Interviewer: The target is an ImmA/IrrE family metallo-endopeptidase from Rothia, possibly just one domain of it: MLFEHTFDLPVPIPPHIEIHPTHLTHAAAYTDGIKCIWIDRTLTRIEARCAITHELMHIARGDTCATSKRERRARRATALALLPRIPHGIKDMPLQTVADEHNVTPAVLTDRILIERGEL

The starting binder is a nanobody, numbered sequentially along its chain: QVQLVESGGGSVQAGGSLRLSCAASGSISSFYVVGWFRQAPGKEREGVAALYIPVDITYYANSVKGRFTVSLDNAKNTVYLQMNSLKPEDTALYYCAARLDGSSAAFRSYFYDYWGQGTQVTVSA

The predicted pose of the binder on its target:
């Protein structure tokens, strides 16, 4: 079964990438920045979709160690990949409803809105 | 260091209301997210509500939707949890928590950097 299909990922997974469902107690996911993504088994489908996309953004840039700049860049890339256009209903609907309808976490929606404001 | 202090807990009969407060020592408007969690005896800590401060996004556990409301008072540097139509199963120790930088998960406790010591809510039948 392909992870791209299972989680409706916005980008294809390069063939050398390994995704490892596991027990994590201190993070949703992490990566070596090269080929491996470890993801917590308890994530919801939406949480996993967002977390895998985020780790793929780190791998795409070769982020083998964490910095605040690398995390900010990955957050920006993730939000744009999952929400290429700002969602409809931002002004007219509860934002939790908008996030749910677009299969993103509230944090991804938050980051996408910050991008529109020039704040991320 | 940011310090968070909860208050407003107490005992109430089912159907009643309580308002919890989470006061911060630093500027709460600079936080990315403030969350409310609760832990009943013998159970795991669970997320209740969250407020994503820069965009004013509120998020609620299904068990409390329509009964609980989270809000921010910038002037008092305080986040509130208004709890209405309380049920005995809402009995728990309630914690506020905060994170300064972006996070992907509203109800995952490992995303929160700062925690209060908790305030007890007891709802009798």
């Amino acid at each position: 079964m392909l992870f791209e299909h299972t989680f409706d990922l916005p980008v294809p997974i390069p063939p050398h990438i390994e995704i490892h469902p596991t027990h994590l107690t201190h993070a949703a996911a992490y990566t070596d920045g090269i080929k491996c993504i470890w993801i917590d088994r308890t994530l919801t489908r939406i949480e996993a979709r967002c977390a895998i996309t985020h780790e793929l953004m780190h791998i795409a840039r070769g982020d083998t160690c964490a910095t605040s700049k690398r995390e900010r860049r990955a957050r920006r890339a993730t939000a744009l990949a999952l929400l290429p256009r700002i969602p409809h209903g931002i002004k007219d609907m509860p934002l939790q409803t908008v996030a749910d309808e677009h299969n993103v976490t509230p944090a991804v929606l938050t980051d996408r809105i910050l991008i529109e404001r020039g704040e991320l | 260091q940011v310090q968070l202090v909860e208050s407003g807990g107490g005992s109430v009969q089912a159907g009643g209301s309580l308002r919890l407060s989470c006061a911060a020592s630093g500027s709460i408007s600079s936080f990315y997210v403030v969350g409310w969690f609760r832990q009943a005896p013998g159970k795991e800590r669970e997320g209740v509500a969250a407020l994503y401060i820069p965009v004013d996004i509120t998020y609620y556990a299904n068990s409390v939707k329509g009964r609980f409301t989270v809000s921010l008072d910038n002037a008092k540097n305080t986040v509130y949890l208004q709890m209405n139509s309380l049920k005995p199963e809402d009995t728990a120790l309630y914690y506020c928590a905060a994170r300064l930088d972006g996070s992907s998960a509203a109800f995952r406790s490992y995303f929160y950097d700062y925690w209060g010591q908790g305030t007890q809510v007891t709802v009798s039948a």

Where do they meet?

Designer: The nanobody's CDR1 and CDR2 face a largely helical, hydrophobic surface that includes the target's Leu95, Pro106, Thr110 and Leu114. CDR3 reaches the target's loop from Thr25 to Ala28 and its acidic Asp40 and Glu47. All structures and binding effects here are computed predictions, not measurements, and may be mistaken. Each candidate is compared with the template, the best design so far.

Interviewer: What happens with arginine in place of Gly102, in CDR3?

Designer: It is predicted to diminish binding sharply. Glycine only grazes the target's Arg75, and with arginine there is no reliable model of the complex. A long, positive side chain near another arginine may be unwelcome, but that is inference. The template keeps glycine.

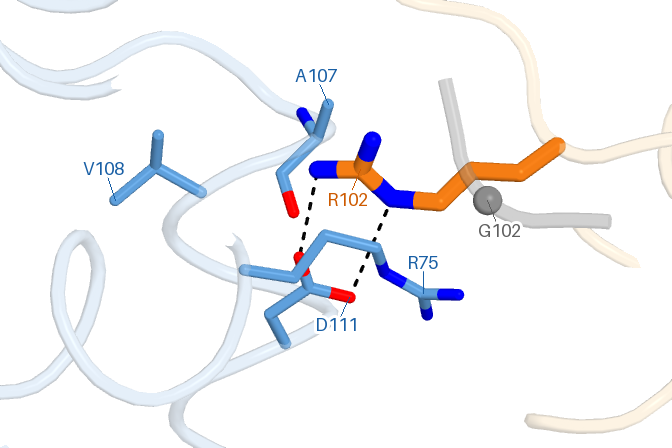
Arginine in place of Gly102 near the target's Arg75, Ala107, Val108 and Asp111, with the old side chain gray, the new one orange and target residues blue. These views use one predicted model apiece and draw its polar contacts as dashes; a bond that most other predictions lack is treated as absent in the text.

Interviewer: And proline in place of Ala105, in the same loop?

Designer: That is predicted to boost binding. Alanine just brushes the target's Glu47, whereas the proline ring rests against it. Proline also restricts the backbone, which may hold CDR3 in a suitable shape. This candidate becomes the template.

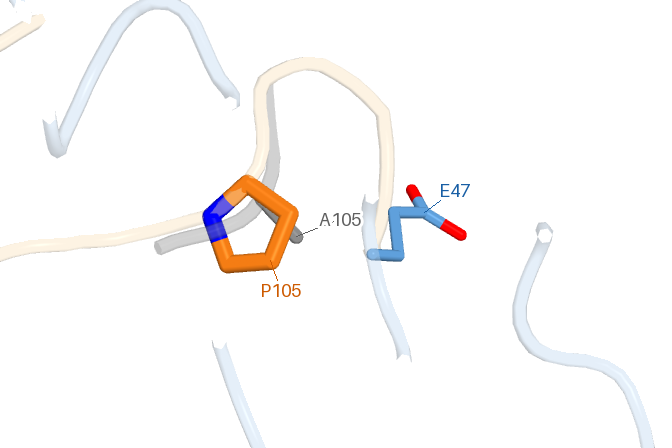
Proline in place of Ala105, beside the target's Glu47.

Interviewer: What about aspartate in place of its neighbor, Ser104?

Designer: The prediction is a boost in binding, so aspartate is carried forward. Serine lightly touches the target's Ala107, and aspartate adds an equally faint touch on Ala28. Such marginal contacts don't explain the gain.

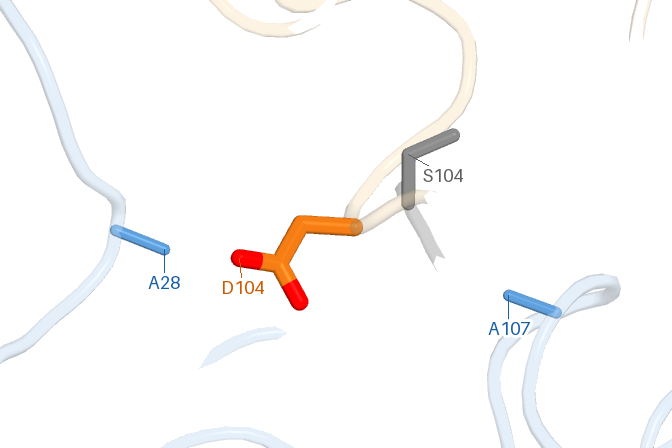
Aspartate in place of Ser104, with the target's Ala28 and Ala107.

Interviewer: Suppose we put tryptophan in place of Tyr52, in CDR2, and threonine in place of Ser103, in CDR3?

Designer: Together they are predicted to diminish binding. Tryptophan lies against the same target residues as tyrosine: Pro106, Ala107 and Thr110. Threonine, like serine, skims the target's Ala107, and also grazes its His54 and Arg75. The binder's Gly102 gains a backbone hydrogen bond to that arginine, but its Arg108 loses a salt bridge to the target's Asp40. That loss may matter, though neither mutation can be singled out. Both are dropped.

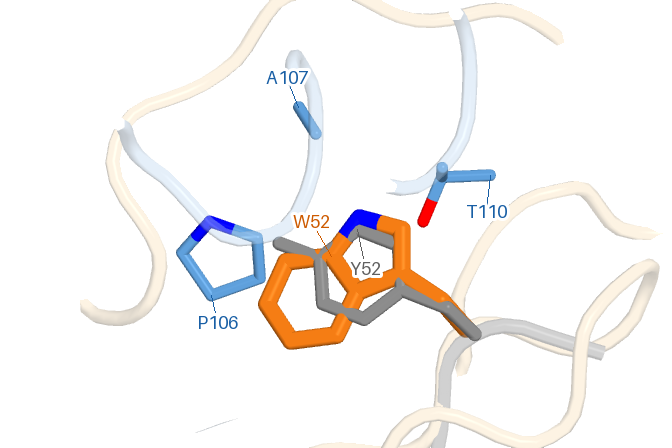
Tryptophan in place of Tyr52, with the target's Pro106, Ala107 and Thr110.

Interviewer: How about glutamine in place of Tyr32, in CDR1, with leucine in place of Tyr52?

Designer: This pair is predicted to diminish binding greatly. In the template, Tyr32 hydrogen-bonds to the target's Asp111 and the backbone of Ala107, and both tyrosines lean on its Thr110. Without them, the binder cannot be placed with confidence. Removing both rings probably strips out much of the fit around that helix, though their shares can't be separated. The tyrosines stay.

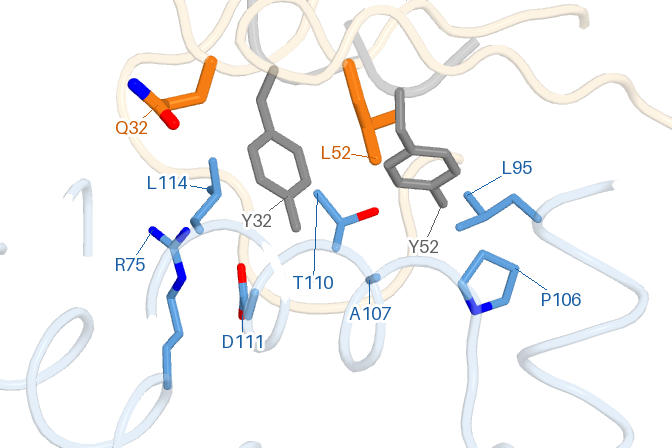
Glutamine in place of Tyr32 and leucine in place of Tyr52, near the target's Pro106, Ala107, Thr110 and Asp111.

Interviewer: What does isoleucine in place of Val55, in CDR2, do?

Designer: It is predicted to diminish binding severely. Valine nestles against the target's Thr110, Ile113 and Leu114, while isoleucine keeps the first two and loses Leu114. Both side chains are hydrophobic and branched, so the likely problem is size: even one more carbon may spoil a snug fit. Valine remains.

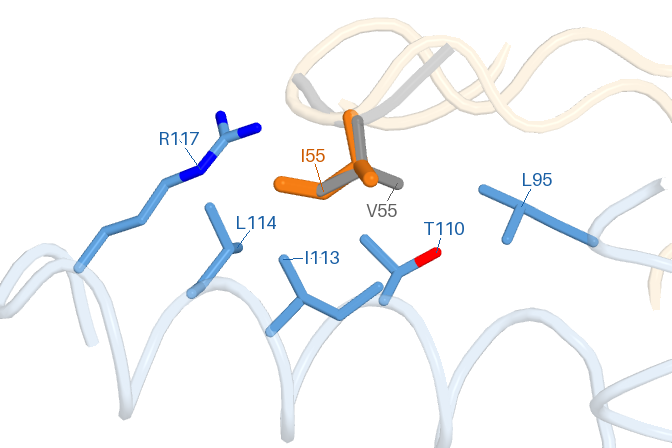
Isoleucine in place of Val55, with the target's Thr110, Ile113 and Leu114.

Interviewer: And lysine in place of the binder's Pro105?

Designer: Binding is predicted to diminish steeply. Proline's contact with the target's Glu47 disappears, and lysine forms no salt bridge there, merely brushing the target's Thr105 and Ala107. The binder's Arg108 also loses its bridge to Asp40. A long, flexible residue seems to unsettle the loop, so proline is kept.

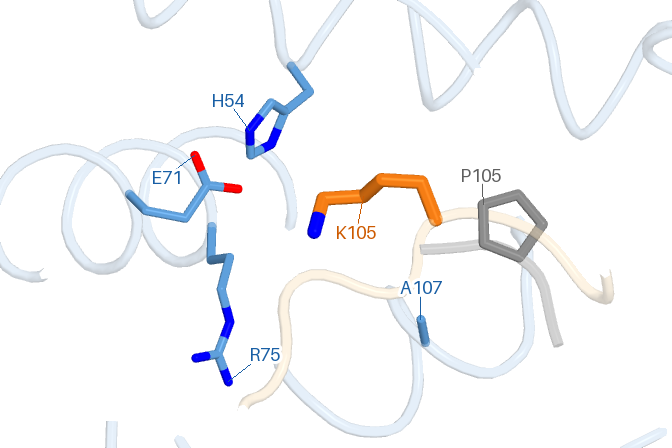
Lysine in place of Pro105, with the old binder laid onto the new pose and the target's His54, Glu71, Arg75 and Ala107 drawn.

Interviewer: What about asparagine in place of Arg108, further along CDR3?

Designer: That candidate is predicted to diminish binding by a wide margin. Arginine forms salt bridges with the target's Asp40 and Glu47, hydrogen-bonds to the side chain and backbone of Thr42, and lies against Leu43. Short, neutral asparagine manages only a glancing contact with Thr25. The binder's Phe111 picks up the target's His26, but its Asp101 loses a salt bridge to Arg75 and its Tyr110 comes off Ala27. This acidic patch appears to need reach and positive charge, and arginine stays.

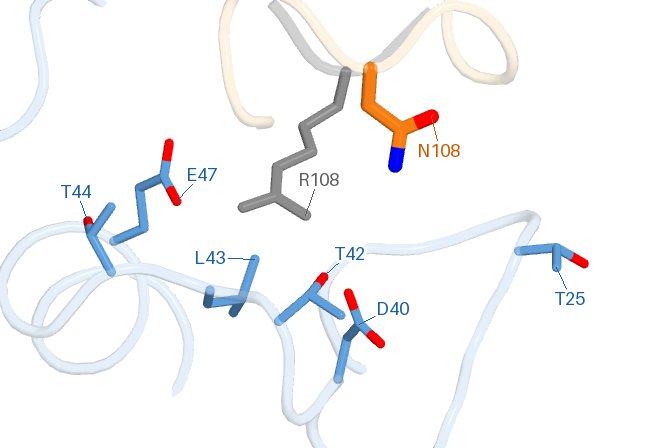
Asparagine in place of Arg108, with the target's Thr25, Asp40, Thr42, Leu43 and Glu47.

Interviewer: Take tryptophan in place of Tyr32, together with glutamate in place of Asp101 in CDR3.

Designer: The combination is predicted to diminish binding heavily. Tryptophan contacts the target's Thr110 and Leu114 but lacks tyrosine's hydrogen bonds to Ala107 and Asp111. Aspartate pairs with the target's Arg72 and Arg75, while glutamate, despite the same charge, makes no lasting contact. Precise placement of polar groups seems important, though either mutation could be responsible. Neither is retained.

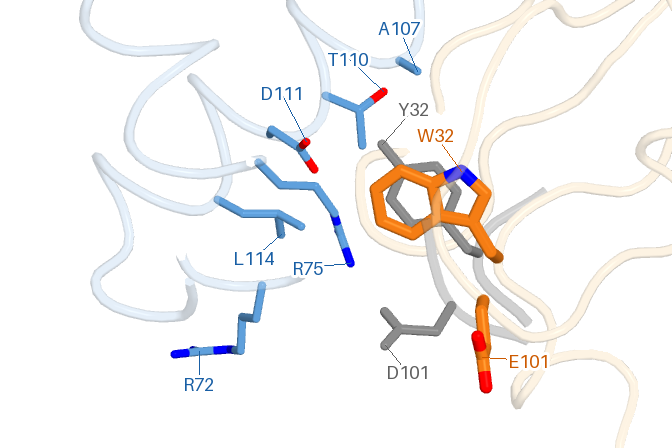
Tryptophan in place of Tyr32 and glutamate in place of Asp101, with the target's Arg72, Arg75, Thr110, Asp111 and Leu114.

Interviewer: How does phenylalanine in place of Ile57, in CDR2, fare with alanine in place of Arg99, in CDR3?

Designer: They are predicted to boost binding, and both enter the template. Isoleucine touches the target's Leu95, Leu109 and Thr110. Phenylalanine keeps the leucines and exchanges Thr110 for Gln96 and Pro106, a mostly nonpolar surface that plausibly suits a flat ring. Neither residue at binder position 99 holds a steady contact with the target, but an indirect effect is possible, so the credit belongs to the pair.

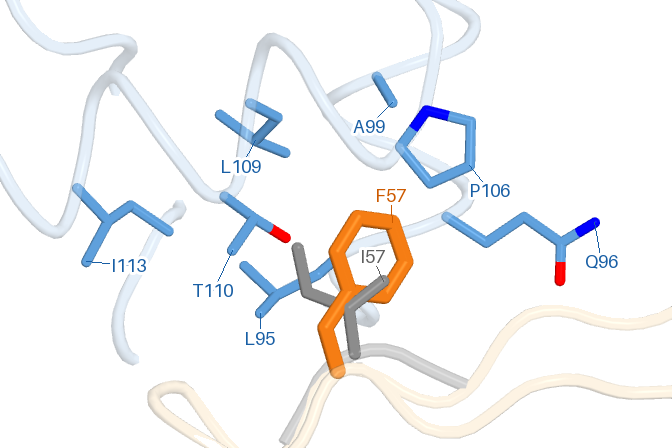
Phenylalanine in place of Ile57, with the target's Leu95, Gln96, Pro106, Leu109 and Thr110.

Interviewer: And isoleucine in place of Tyr32, plus valine in place of Pro105?

Designer: Here the prediction is diminished binding. Isoleucine has no hydroxyl for tyrosine's hydrogen bonds and makes no stable target contact. Valine still meets the target's Glu47 but not Ala28, which proline reaches in this template. The binder's Asp104, now hydrogen-bonded to the target's Thr105 and resting on it and Ala107, loses those contacts too. The cost can't be divided between the mutations, and the template stands.

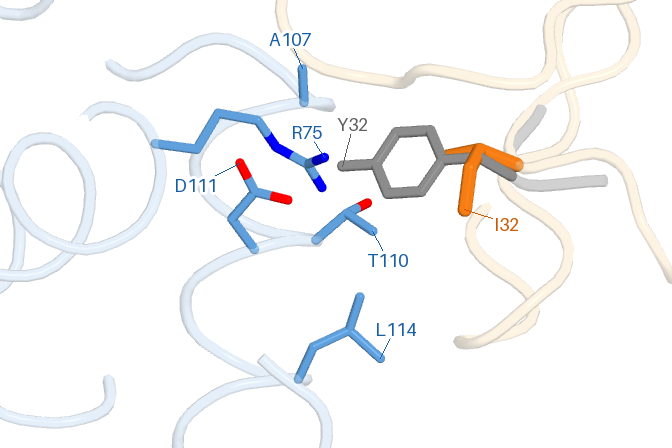
Isoleucine in place of Tyr32, with the target's Ala107, Thr110 and Asp111.

Interviewer: What of glycine in place of Ser103?

Designer: Predicted binding is essentially unchanged. Either residue only skims the target's Ala107. The binder's Asp101 loses its bridge to Arg75 and its Asp104 lets go of the target's Thr105, which suggests those contacts are dispensable here. With nothing gained, serine stays.

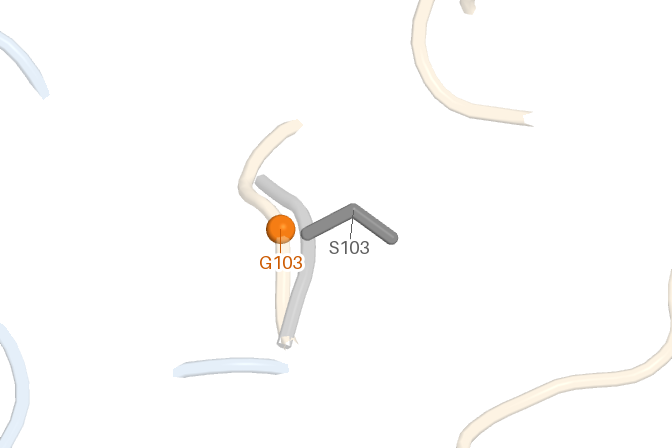
Glycine in place of Ser103, with no target residue near enough to be drawn.

Interviewer: Suppose isoleucine goes in place of Phe57, and alanine in place of Pro105?

Designer: Restoring those starting residues is predicted to diminish binding markedly. Isoleucine regains the target's Thr110 but gives up Gln96 and Pro106, and alanine keeps Glu47 without Ala28. The binder's Tyr52 also slips off Thr110, and its Asp104 off the target's Thr105. This supports keeping phenylalanine and proline together, without showing what each is worth.

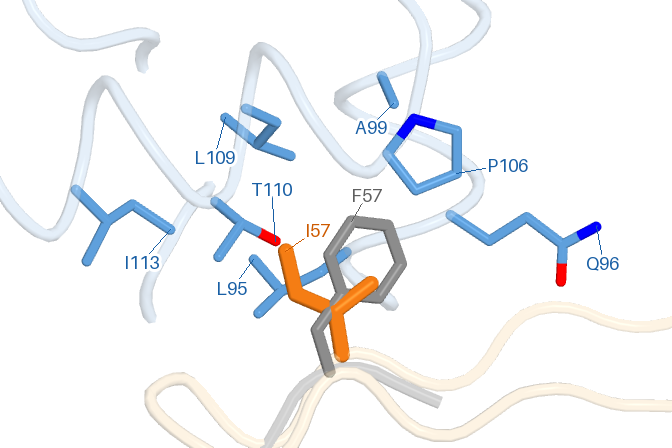
Isoleucine in place of Phe57, with the target's Leu95, Gln96, Pro106, Leu109 and Thr110.

Interviewer: What about phenylalanine in place of Tyr110, in CDR3?

Designer: It is predicted to leave binding much as it is. Tyrosine lies along the target's loop from Thr25 to Ala28 and hydrogen-bonds to the backbone of Ala27 and Ala28. Phenylalanine loses those bonds and the Thr25 contact but covers the rest, so the ring probably matters more than the hydroxyl. The template keeps tyrosine.

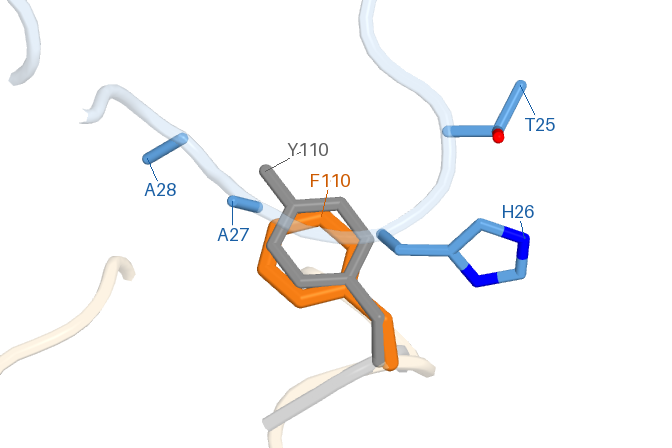
Phenylalanine in place of Tyr110, with the target's Thr25, His26, Ala27 and Ala28.

Interviewer: And serine in place of Asp104?

Designer: Binding is predicted to stay about level. Serine gives up aspartate's hydrogen bond to the target's Thr105 and only grazes Ala107, while the binder's Ser103 settles against Arg75, perhaps compensating. Aspartate stays, though its earlier advantage seems to depend on the surrounding sequence.

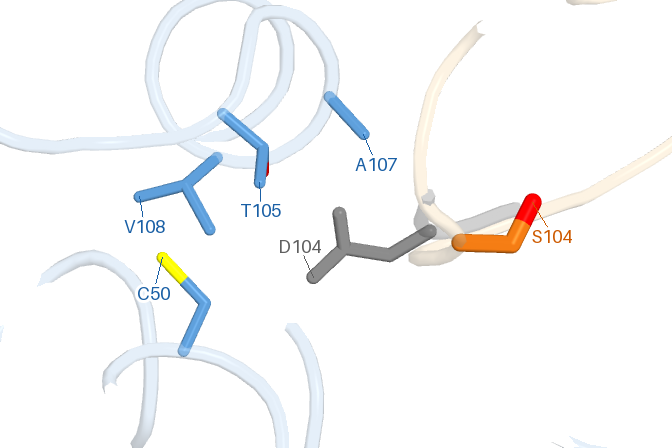
Serine in place of Asp104, with the target's Cys50, Thr105, Ala107 and Val108.

Interviewer: Which design comes out best overall?

Designer: The one carrying Phe57, Ala99, Asp104 and Pro105. It is predicted to boost binding greatly over the start, with a confidently modelled interface. Its sequence is: QVQLVESGGGSVQAGGSLRLSCAASGSISSFYVVGWFRQAPGKEREGVAALYIPVDFTYYANSVKGRFTVSLDNAKNTVYLQMNSLKPEDTALYYCAAALDGSDPAFRSYFYDYWGQGTQVTVSA

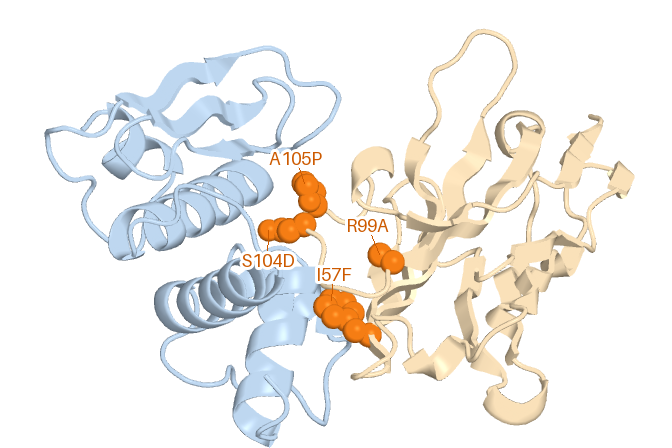
The whole final complex, with the target pale blue, the binder pale orange and side chains that differ from the start as orange spheres.

Interviewer: So what does this target want from a binder?

Designer: The predictions favor a long, positive side chain, Arg108, at the target's Asp40 and Glu47, with compact, rigid Pro105 nearby. Against the target's helices they favor small, hydrophobic Val55 and, on evidence from paired mutations, aromatic Phe57 and Tyr52, with Tyr32 supplying hydrogen bonds. The target's loop around Ala27 accepts either tyrosine or phenylalanine at binder position 110. Binder position 103 tolerates serine or glycine, and 104 aspartate or serine.

They argue against arginine at binder position 102, lysine at 105, a short neutral residue at 108, and even the small step up to isoleucine at 55. Every candidate that replaces either Tyr32 or Tyr52 also fares worse, although always with a second mutation present.